Sequence variants of a minibinder against a YhcG N-terminal domain-containing protein

The target is a bacterial YhcG N-terminal domain-containing protein: MKKEEANKDEQFYTEIRQIIETARNNAIRSVDFSRVQMYWLLGKRIFEEEQQGKDRADYGAYLIRNLAEELTPLYGSGFSVRQLEQSRRFYRMYPIANALRSQLNWTQYRLLIQKK

The starting minibinder is: SEMGEDALTALLIVVGAFREQLHLVKSPEIKRELREAFDRSEEIEAAPEIDVEAADSAIHRIMNLMRRAANE

A model of the two together, with the target as the first chain:
């Protein structure tokens, strides 16, 4: 077995770490909303990776579990299995980034109330 | 329910995003109120059924506190 298969998985984890690092760099000095965007981007990337592994049953659960194990030592709390699952669900709620930005800035109230 | 799960997802995203920024909050009063709101969010998450009204209230509370903190 050659190492080329591990290269694809390593690229995925590299992209995930870059999403996290970008949000951390944006929030160095003051409170901001970049970490909400971070969770949306994480959810998007997880969803995209799941689509590439659709031929494997339970690939999504495997992927999230491995991510939580890799990210928690590096970045602390906030990357548990539950948080990553919620991030994926969050992306599915708002799959268009422009709508997300508009919705978070003025519509968080509608996020809960208008879902009857 | 779908509405309950959406409300919980929104709450957990907001809590997760802002808990990591608590150390940036300057006002001790806002910081204390945020800790209380985060504790309440844990109770809502742990409940056997999702209380949508409680989750909505917690989200609004946290968002308002974070906006006040950002204007410090």
């Amino acid at each position: 077995m050659k190492k080329e298969e591990a290269n694809k998985d390593e690229q995925f984890y590299t992209e995930i770490r870059q999403i996290i690092e970008t949000a951390r760099n944006n929030a160095i000095r003051s409170v901001d909303f970049s970490r909400v965007q971070m969770y949306w981007l994480l959810g998007k990337r997880i969803f995209e990776e799941e689509q590439q592994g659709k031929d494997r049953a339970d690939y999504g659960a495997y992927l999230i579990r491995n991510l939580a194990e890799e990210l928690t030592p590096l970045y602390g709390s906030g990357f548990s299995v539950r948080q990553l699952e919620q991030s994926r669900r969050f992306y599915r709620m708002y799959p268009i980034a422009n709508a997300l930005r508009s919705q978070l800035n003025w519509t968080q109230y509608r996020l809960l109330i208008q879902k009857k | 329910s779908e509405m309950g799960e959406d409300a919980l997802t929104a709450l957990l995203i907001v809590v997760g995003a802002f808990r990591e920024q608590l150390h940036l909050v300057k006002s001790p009063e806002i910081k204390r109120e945020l800790r209380e709101a985060f504790d309440r969010s844990e109770e809502i998450e742990a409940a056997p059924e999702i209380d949508v009204e409680a989750a909505d209230s917690a989200i609004h509370r946290i968002m308002n506190l974070m906006r006040r903190a950002a204007n410090e």

All structures and binding effects described here are computed predictions, and none has been measured.

When you mutate leucine 24 to glutamine in the starting binder, predicted affinity for the target falls. Leu24, on helix 1, rests against target Ser30, whereas the glutamine design cannot be placed on the target with confidence. A nonpolar side chain may suit this contact with the target loop better than an amide that prefers to stay hydrated. The starting binder remains the parent sequence.

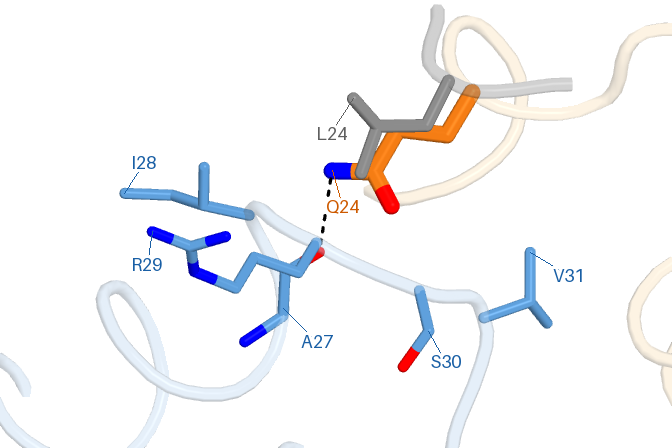
Leucine 24 to glutamine near target Arg29, Ser30 and Val31, with the old side chain gray, the new one orange and target residues blue. Dashes in these pictures mark polar contacts in a single prediction; some don't hold up in repeat predictions, and the text doesn't count them.

Following mutation of aspartate 6 to glutamate, the modelled complex shows severely impaired binding. Asp6, on binder helix 1, forms a salt bridge with target Arg89 and lies against target Met93. Glutamate keeps the charge, yet no reliable binding mode emerges. I suspect the extra methylene carries the carboxylate out of position, so that reach matters as well as charge. Asp6 stays.

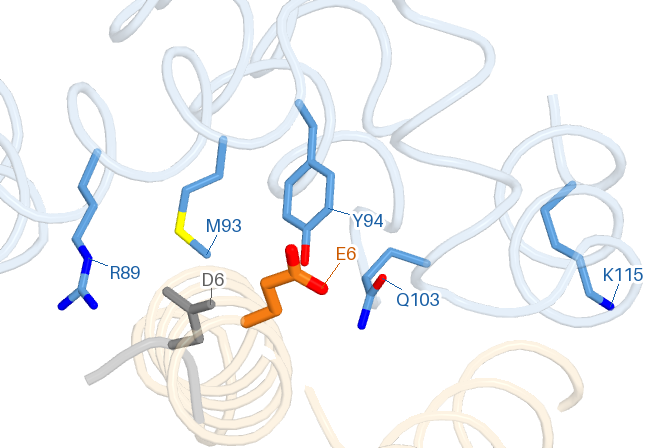
Aspartate 6 to glutamate, with target Arg89, Met93 and Tyr94.

With glutamine 21 changed to phenylalanine, binding is expected to be greatly reduced. This helix 1 glutamine touches target Val31 and hydrogen bonds to both the backbone and side chain of target Asp32. A phenyl ring cannot supply those bonds and brings more bulk, which may be why the design finds no convincing position on the target. The mutation is dropped.

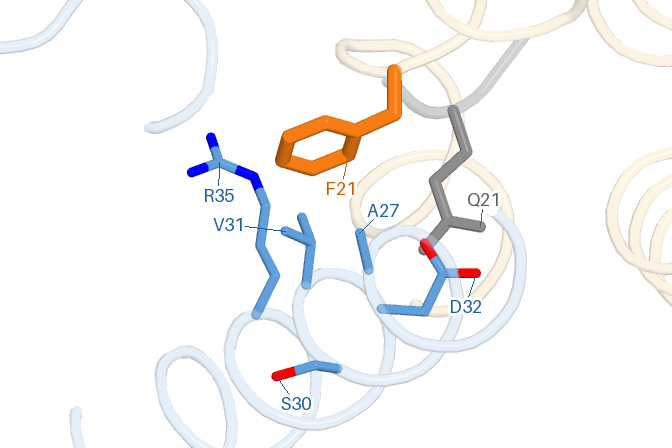
Glutamine 21 to phenylalanine, with target Val31, Asp32 and Arg35.

The binder is changed from alanine 7 to phenylalanine, and what follows is a large loss in predicted binding. Ala7, on helix 1, has no consistent target contact in the parent sequence, and the mutant's placement is uncertain, so the contacts do not explain the result. There may simply be no room for a ring. Alanine is retained.

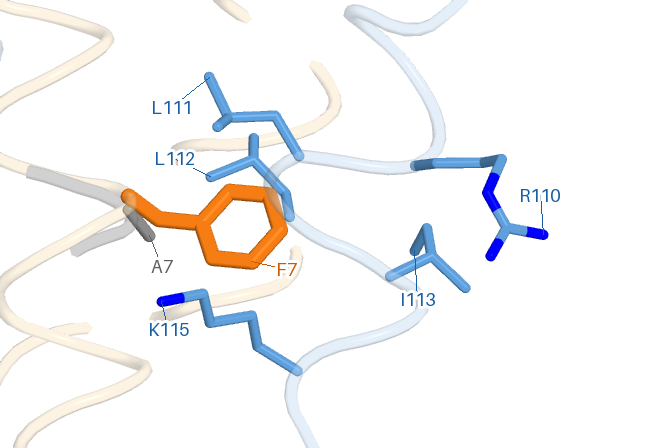
Alanine 7 to phenylalanine, laid onto the parent's pose, with target Leu111, Leu112 and Ile113.

When you mutate alanine 17 to valine, predicted affinity rises. Both side chains sit on helix 1 against target Arg35, Val36 and Tyr39, and valine's added methyl groups probably fill that space more snugly. The binder also shifts: its Glu2 and Asp6 gain salt bridges to target Arg92, while its Thr9 loses hydrogen bonds to target Gln86 and Arg89 and contact with Phe90. The benefit could come from this repositioning as well as local packing. The Val17 design becomes the parent sequence.

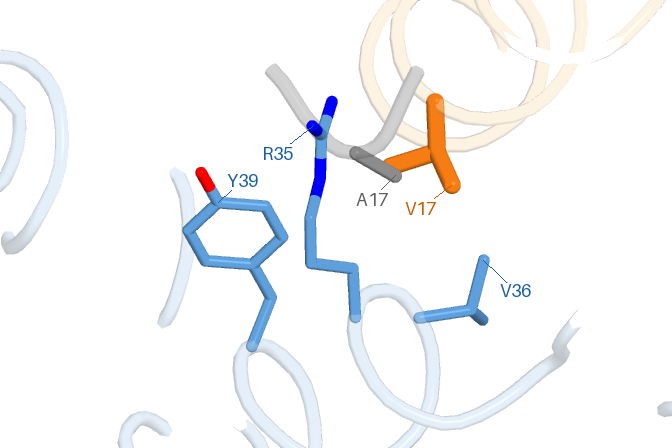
Alanine 17 to valine, with target Arg35, Val36 and Tyr39.

Following mutation of alanine 70 to lysine, the complex shows improved computed binding. Near the end of binder helix 3, alanine reaches only target Val31. Lysine keeps that contact, hydrogen bonds to the Val31 backbone and also lies against target Phe33. Both parts of the side chain seem useful, the methylenes for covering nonpolar surface and the amino group as a hydrogen bond donor. Lys70 is carried forward with Val17.

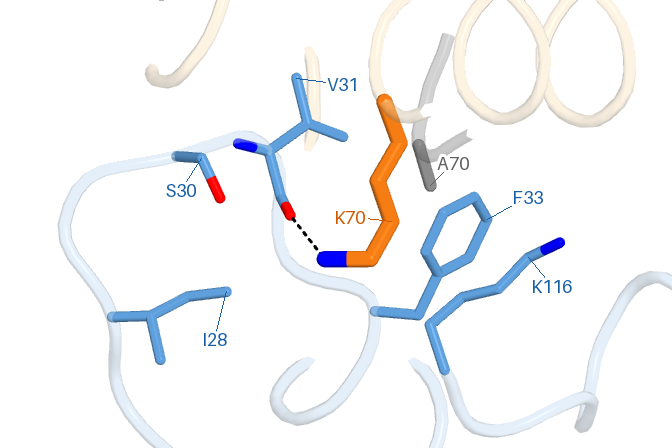
Alanine 70 to lysine, with target Ser30, Val31 and Phe33.

With arginine 67 changed to glutamate, binding is predicted to be maintained. The helix 3 arginine only grazes target Phe33. Glutamate brushes target Phe33 and Arg101, and binder Met63 picks up a contact with target Leu100. That a charge reversal matters so little suggests a largely exposed position with no strong electrostatic preference. The parent sequence keeps Arg67.

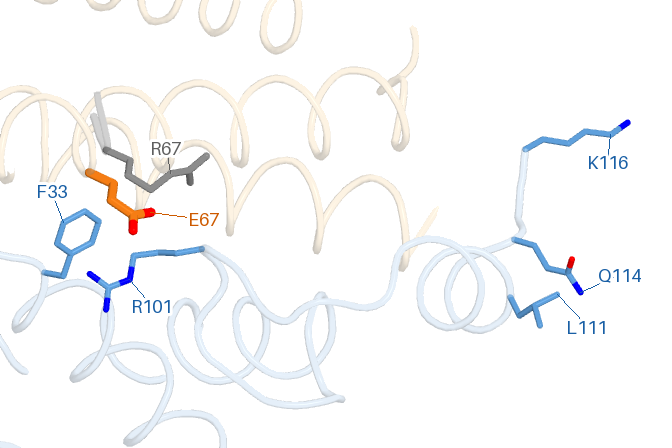
Arginine 67 to glutamate, with target Phe33 and Arg101.

The binder is changed from arginine 67 to leucine, with no net effect on modelled binding. Leucine settles against target Phe33, where arginine makes only glancing contact. An aliphatic group on an aromatic ring is a reasonable pairing, but perhaps too little surface is buried here to matter. Leucine is not adopted.

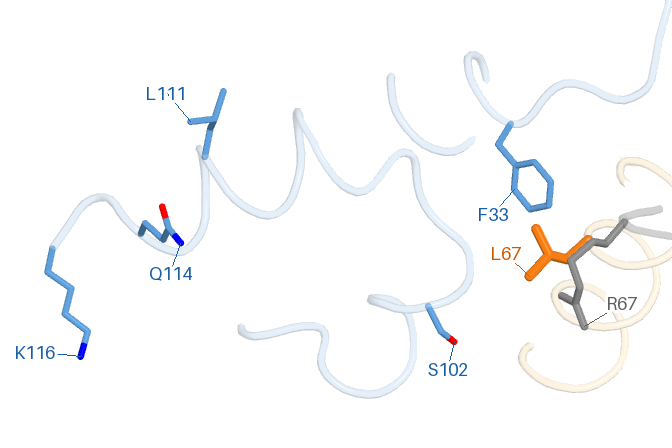
Arginine 67 to leucine, with target Phe33 and Ser102.

When you mutate alanine 10 to methionine, predicted affinity falls sharply. In the parent sequence, this helix 1 methyl group is tucked against target Phe90 and Met93. With methionine there is no dependable model of the complex. The patch is hydrophobic, so size is the likelier problem: a long side chain could hold the helix away from the target. Ala10 stays.

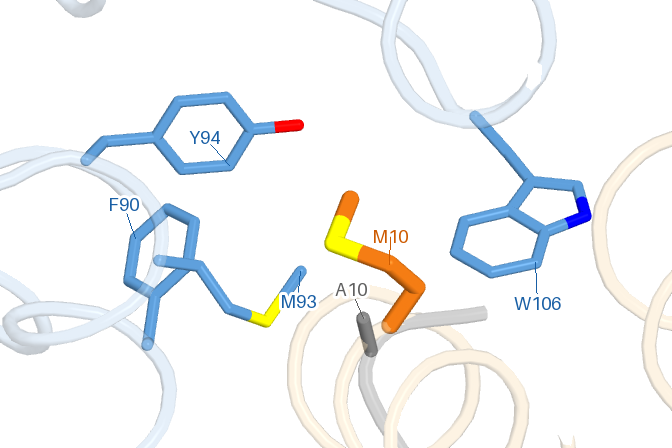
Alanine 10 to methionine, with target Phe90, Met93, Tyr94 and Trp106.

Following mutation of threonine 9 to alanine, the modelled complex shows improved binding. Either residue contacts target Gln86 and Arg89, and the threonine has already lost its hydrogen bonds to them in the shift that accompanies Val17. With alanine, other helix 1 residues gain contacts: binder Glu5 with target Arg89, binder Asp6 with target Met93, and binder Ile13 with target Ser87. My reading is that the smaller side chain lets the helix seat more closely. Ala9 joins the parent sequence.

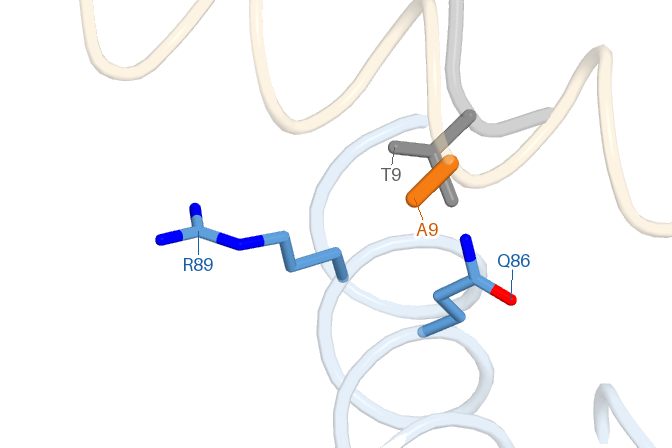
Threonine 9 to alanine, with target Gln86 and Arg89.

With the new alanine 9 changed to lysine, binding is expected to be much weaker. Alanine fits against target Gln86 and Arg89, while the lysine design has no well-defined bound arrangement. A long, positive side chain would plausibly crowd this spot and repel Arg89, and crowding would agree with alanine's advantage over threonine. Ala9 is kept.

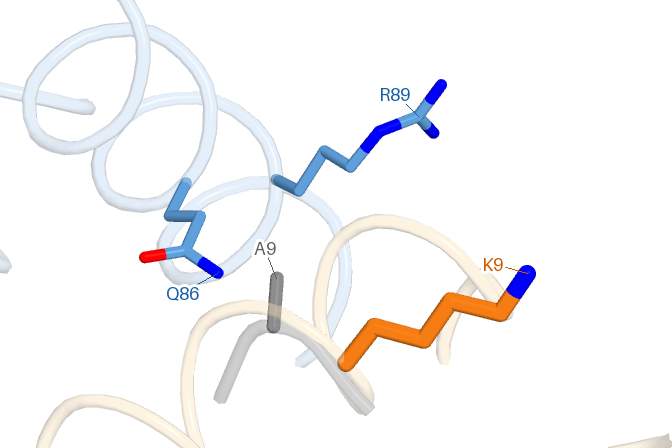
Alanine 9 to lysine, laid onto the parent's pose, with target Gln86 and Arg89.

The binder is changed from arginine 67 to glutamine, and computed binding comes out about the same. In the current parent sequence, Arg67 hydrogen bonds to the backbone of target Arg101. Glutamine trades that for contact with target Phe33, and binder Met63 gains contact with target Gln103. As with glutamate and leucine, the position seems to exchange one modest interaction for another. Arginine remains.

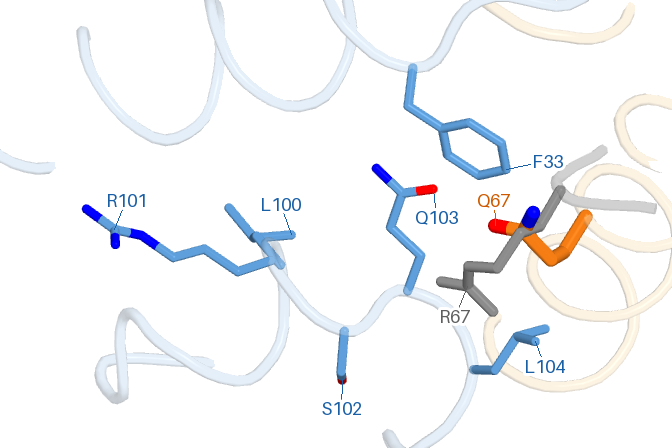
Arginine 67 to glutamine, with target Phe33, Arg101 and Gln103.

When you mutate methionine 63 to phenylalanine, predicted affinity holds. From helix 3, methionine lies against target Phe33 and Leu100, and the ring keeps both while extending to target Val36 and Gln103. The wider footprint brings no clear benefit, possibly because the flexible methionine already covers the most useful nonpolar surface. The parent sequence is unchanged.

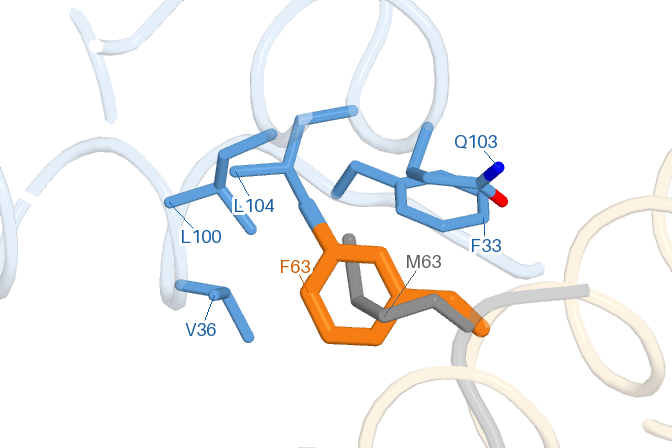
Methionine 63 to phenylalanine, with target Phe33, Val36, Leu100 and Gln103.

Following mutation of leucine 24 to valine, the complex shows essentially unchanged predicted binding. Binder Leu24 now touches target Arg29 and Ser30, and valine moves the contact along the loop to Ser30 and Val31. Taken with the glutamine result, this suggests that nonpolar character matters more here than exact shape. Leu24 is retained.

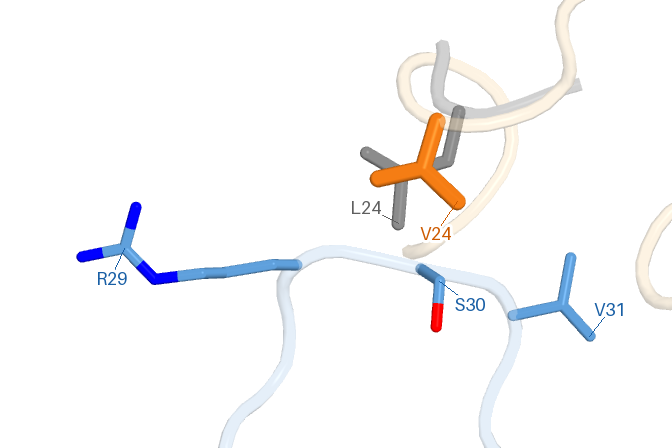
Leucine 24 to valine, with target Arg29, Ser30 and Val31.

With valine 52 changed to leucine, modelled binding is maintained. Valine, on helix 3, scarcely reaches target Met93, and the longer leucine makes proper contact. However, binder Ala10 loses its own contact with Met93, and binder Glu5 no longer rests against target Arg89. The gain and losses may cancel, and Val52 stays.

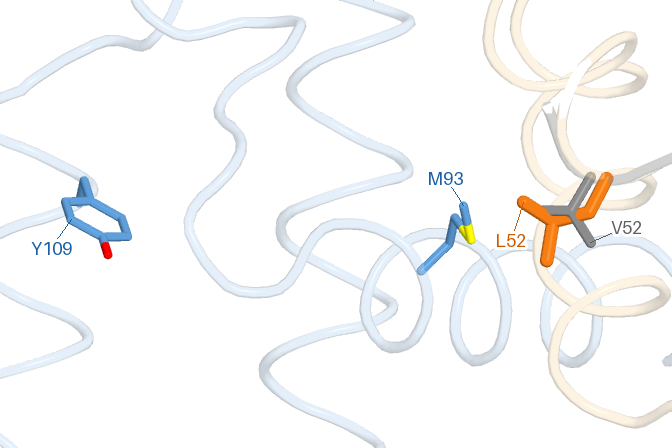
Valine 52 to leucine, with target Met93 and Tyr109.

The binder is changed from histidine 60 to threonine, with little consequence for predicted binding. The helix 3 histidine leans on target Tyr94, whereas threonine merely skims target Gln103. The histidine's contact with the tyrosine therefore appears dispensable, but nothing is gained by removing it, and the parent sequence keeps His60.

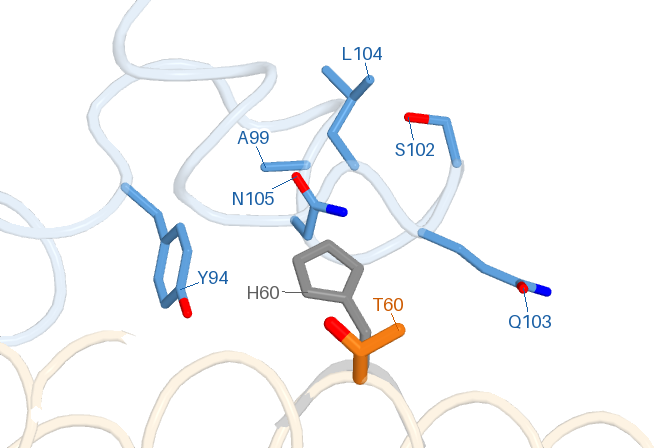
Histidine 60 to threonine, with target Tyr94 and Gln103.

When you mutate valine 17 to tyrosine, predicted affinity drops steeply. Tyrosine still touches target Arg35 and Val36, but leaves Tyr39 for Asp32 and Phe33, hydrogen bonding to the Asp32 backbone and side chain. Binder His60 gains contact with target Gln103, while binder Ile13 loses target Ser87. The new bonds evidently do not compensate. I infer a shallow recess that alanine underfills, valine fits and tyrosine overflows. Val17 stays.

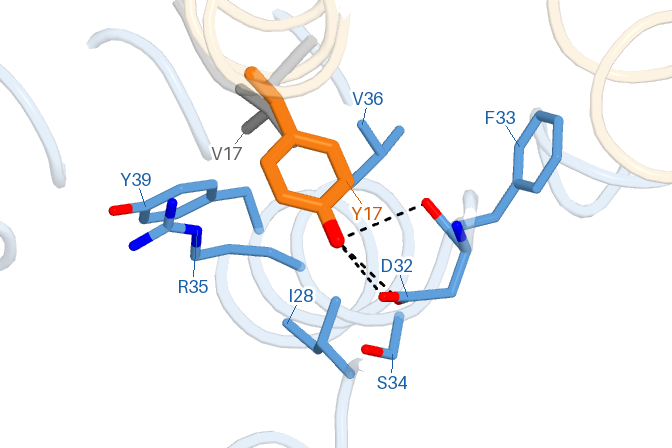
Valine 17 to tyrosine, with target Asp32, Phe33, Arg35, Val36 and Tyr39.

The best design overall combines threonine 9 to alanine, alanine 17 to valine and alanine 70 to lysine. It is predicted to bind far better than the starting binder, and its interface is modelled with confidence.

Its sequence is: SEMGEDALAALLIVVGVFREQLHLVKSPEIKRELREAFDRSEEIEAAPEIDVEAADSAIHRIMNLMRRAKNE

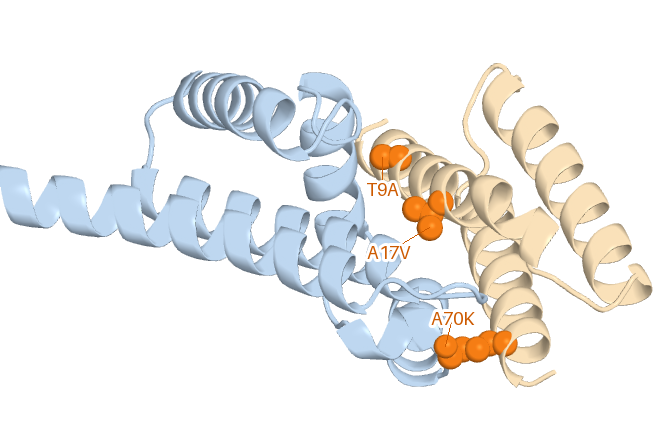
The whole final complex, with the target pale blue, the binder pale orange and the side chains that differ from the start as orange spheres.

Against this target, the predictions favor a closely seated helix 1 with carefully sized side chains. They favor alanine at binder positions 7, 9 and 10, facing the target helix that runs through Gln86, Arg89, Phe90 and Met93, and a compact valine at 17 against target Arg35, Val36 and Tyr39. Binder Ile13 and Phe18 extend this nonpolar face, although neither is varied. Polar contacts flank it. At one end, binder Glu2, Glu5 and Asp6 meet the positive patch of target Arg89 and Arg92, with aspartate preferred to glutamate at 6. At the other, binder Gln21 hydrogen bonds to the backbone of target Asp32, and just beyond it either leucine or valine serves at 24.

On helix 3, the predictions favor lysine at 70, reaching the target's Val31 backbone and Phe33, and accept methionine or phenylalanine at 63. Binder positions 52, 60 and 67 tolerate the substitutions tried, and extra contacts there offer no clear advantage. What the predictions disfavor lies on helix 1: bulky side chains at 7, 10 or 17, a long positive one at 9, a longer acid at 6, an aromatic ring in place of the amide at 21, and a polar amide at 24.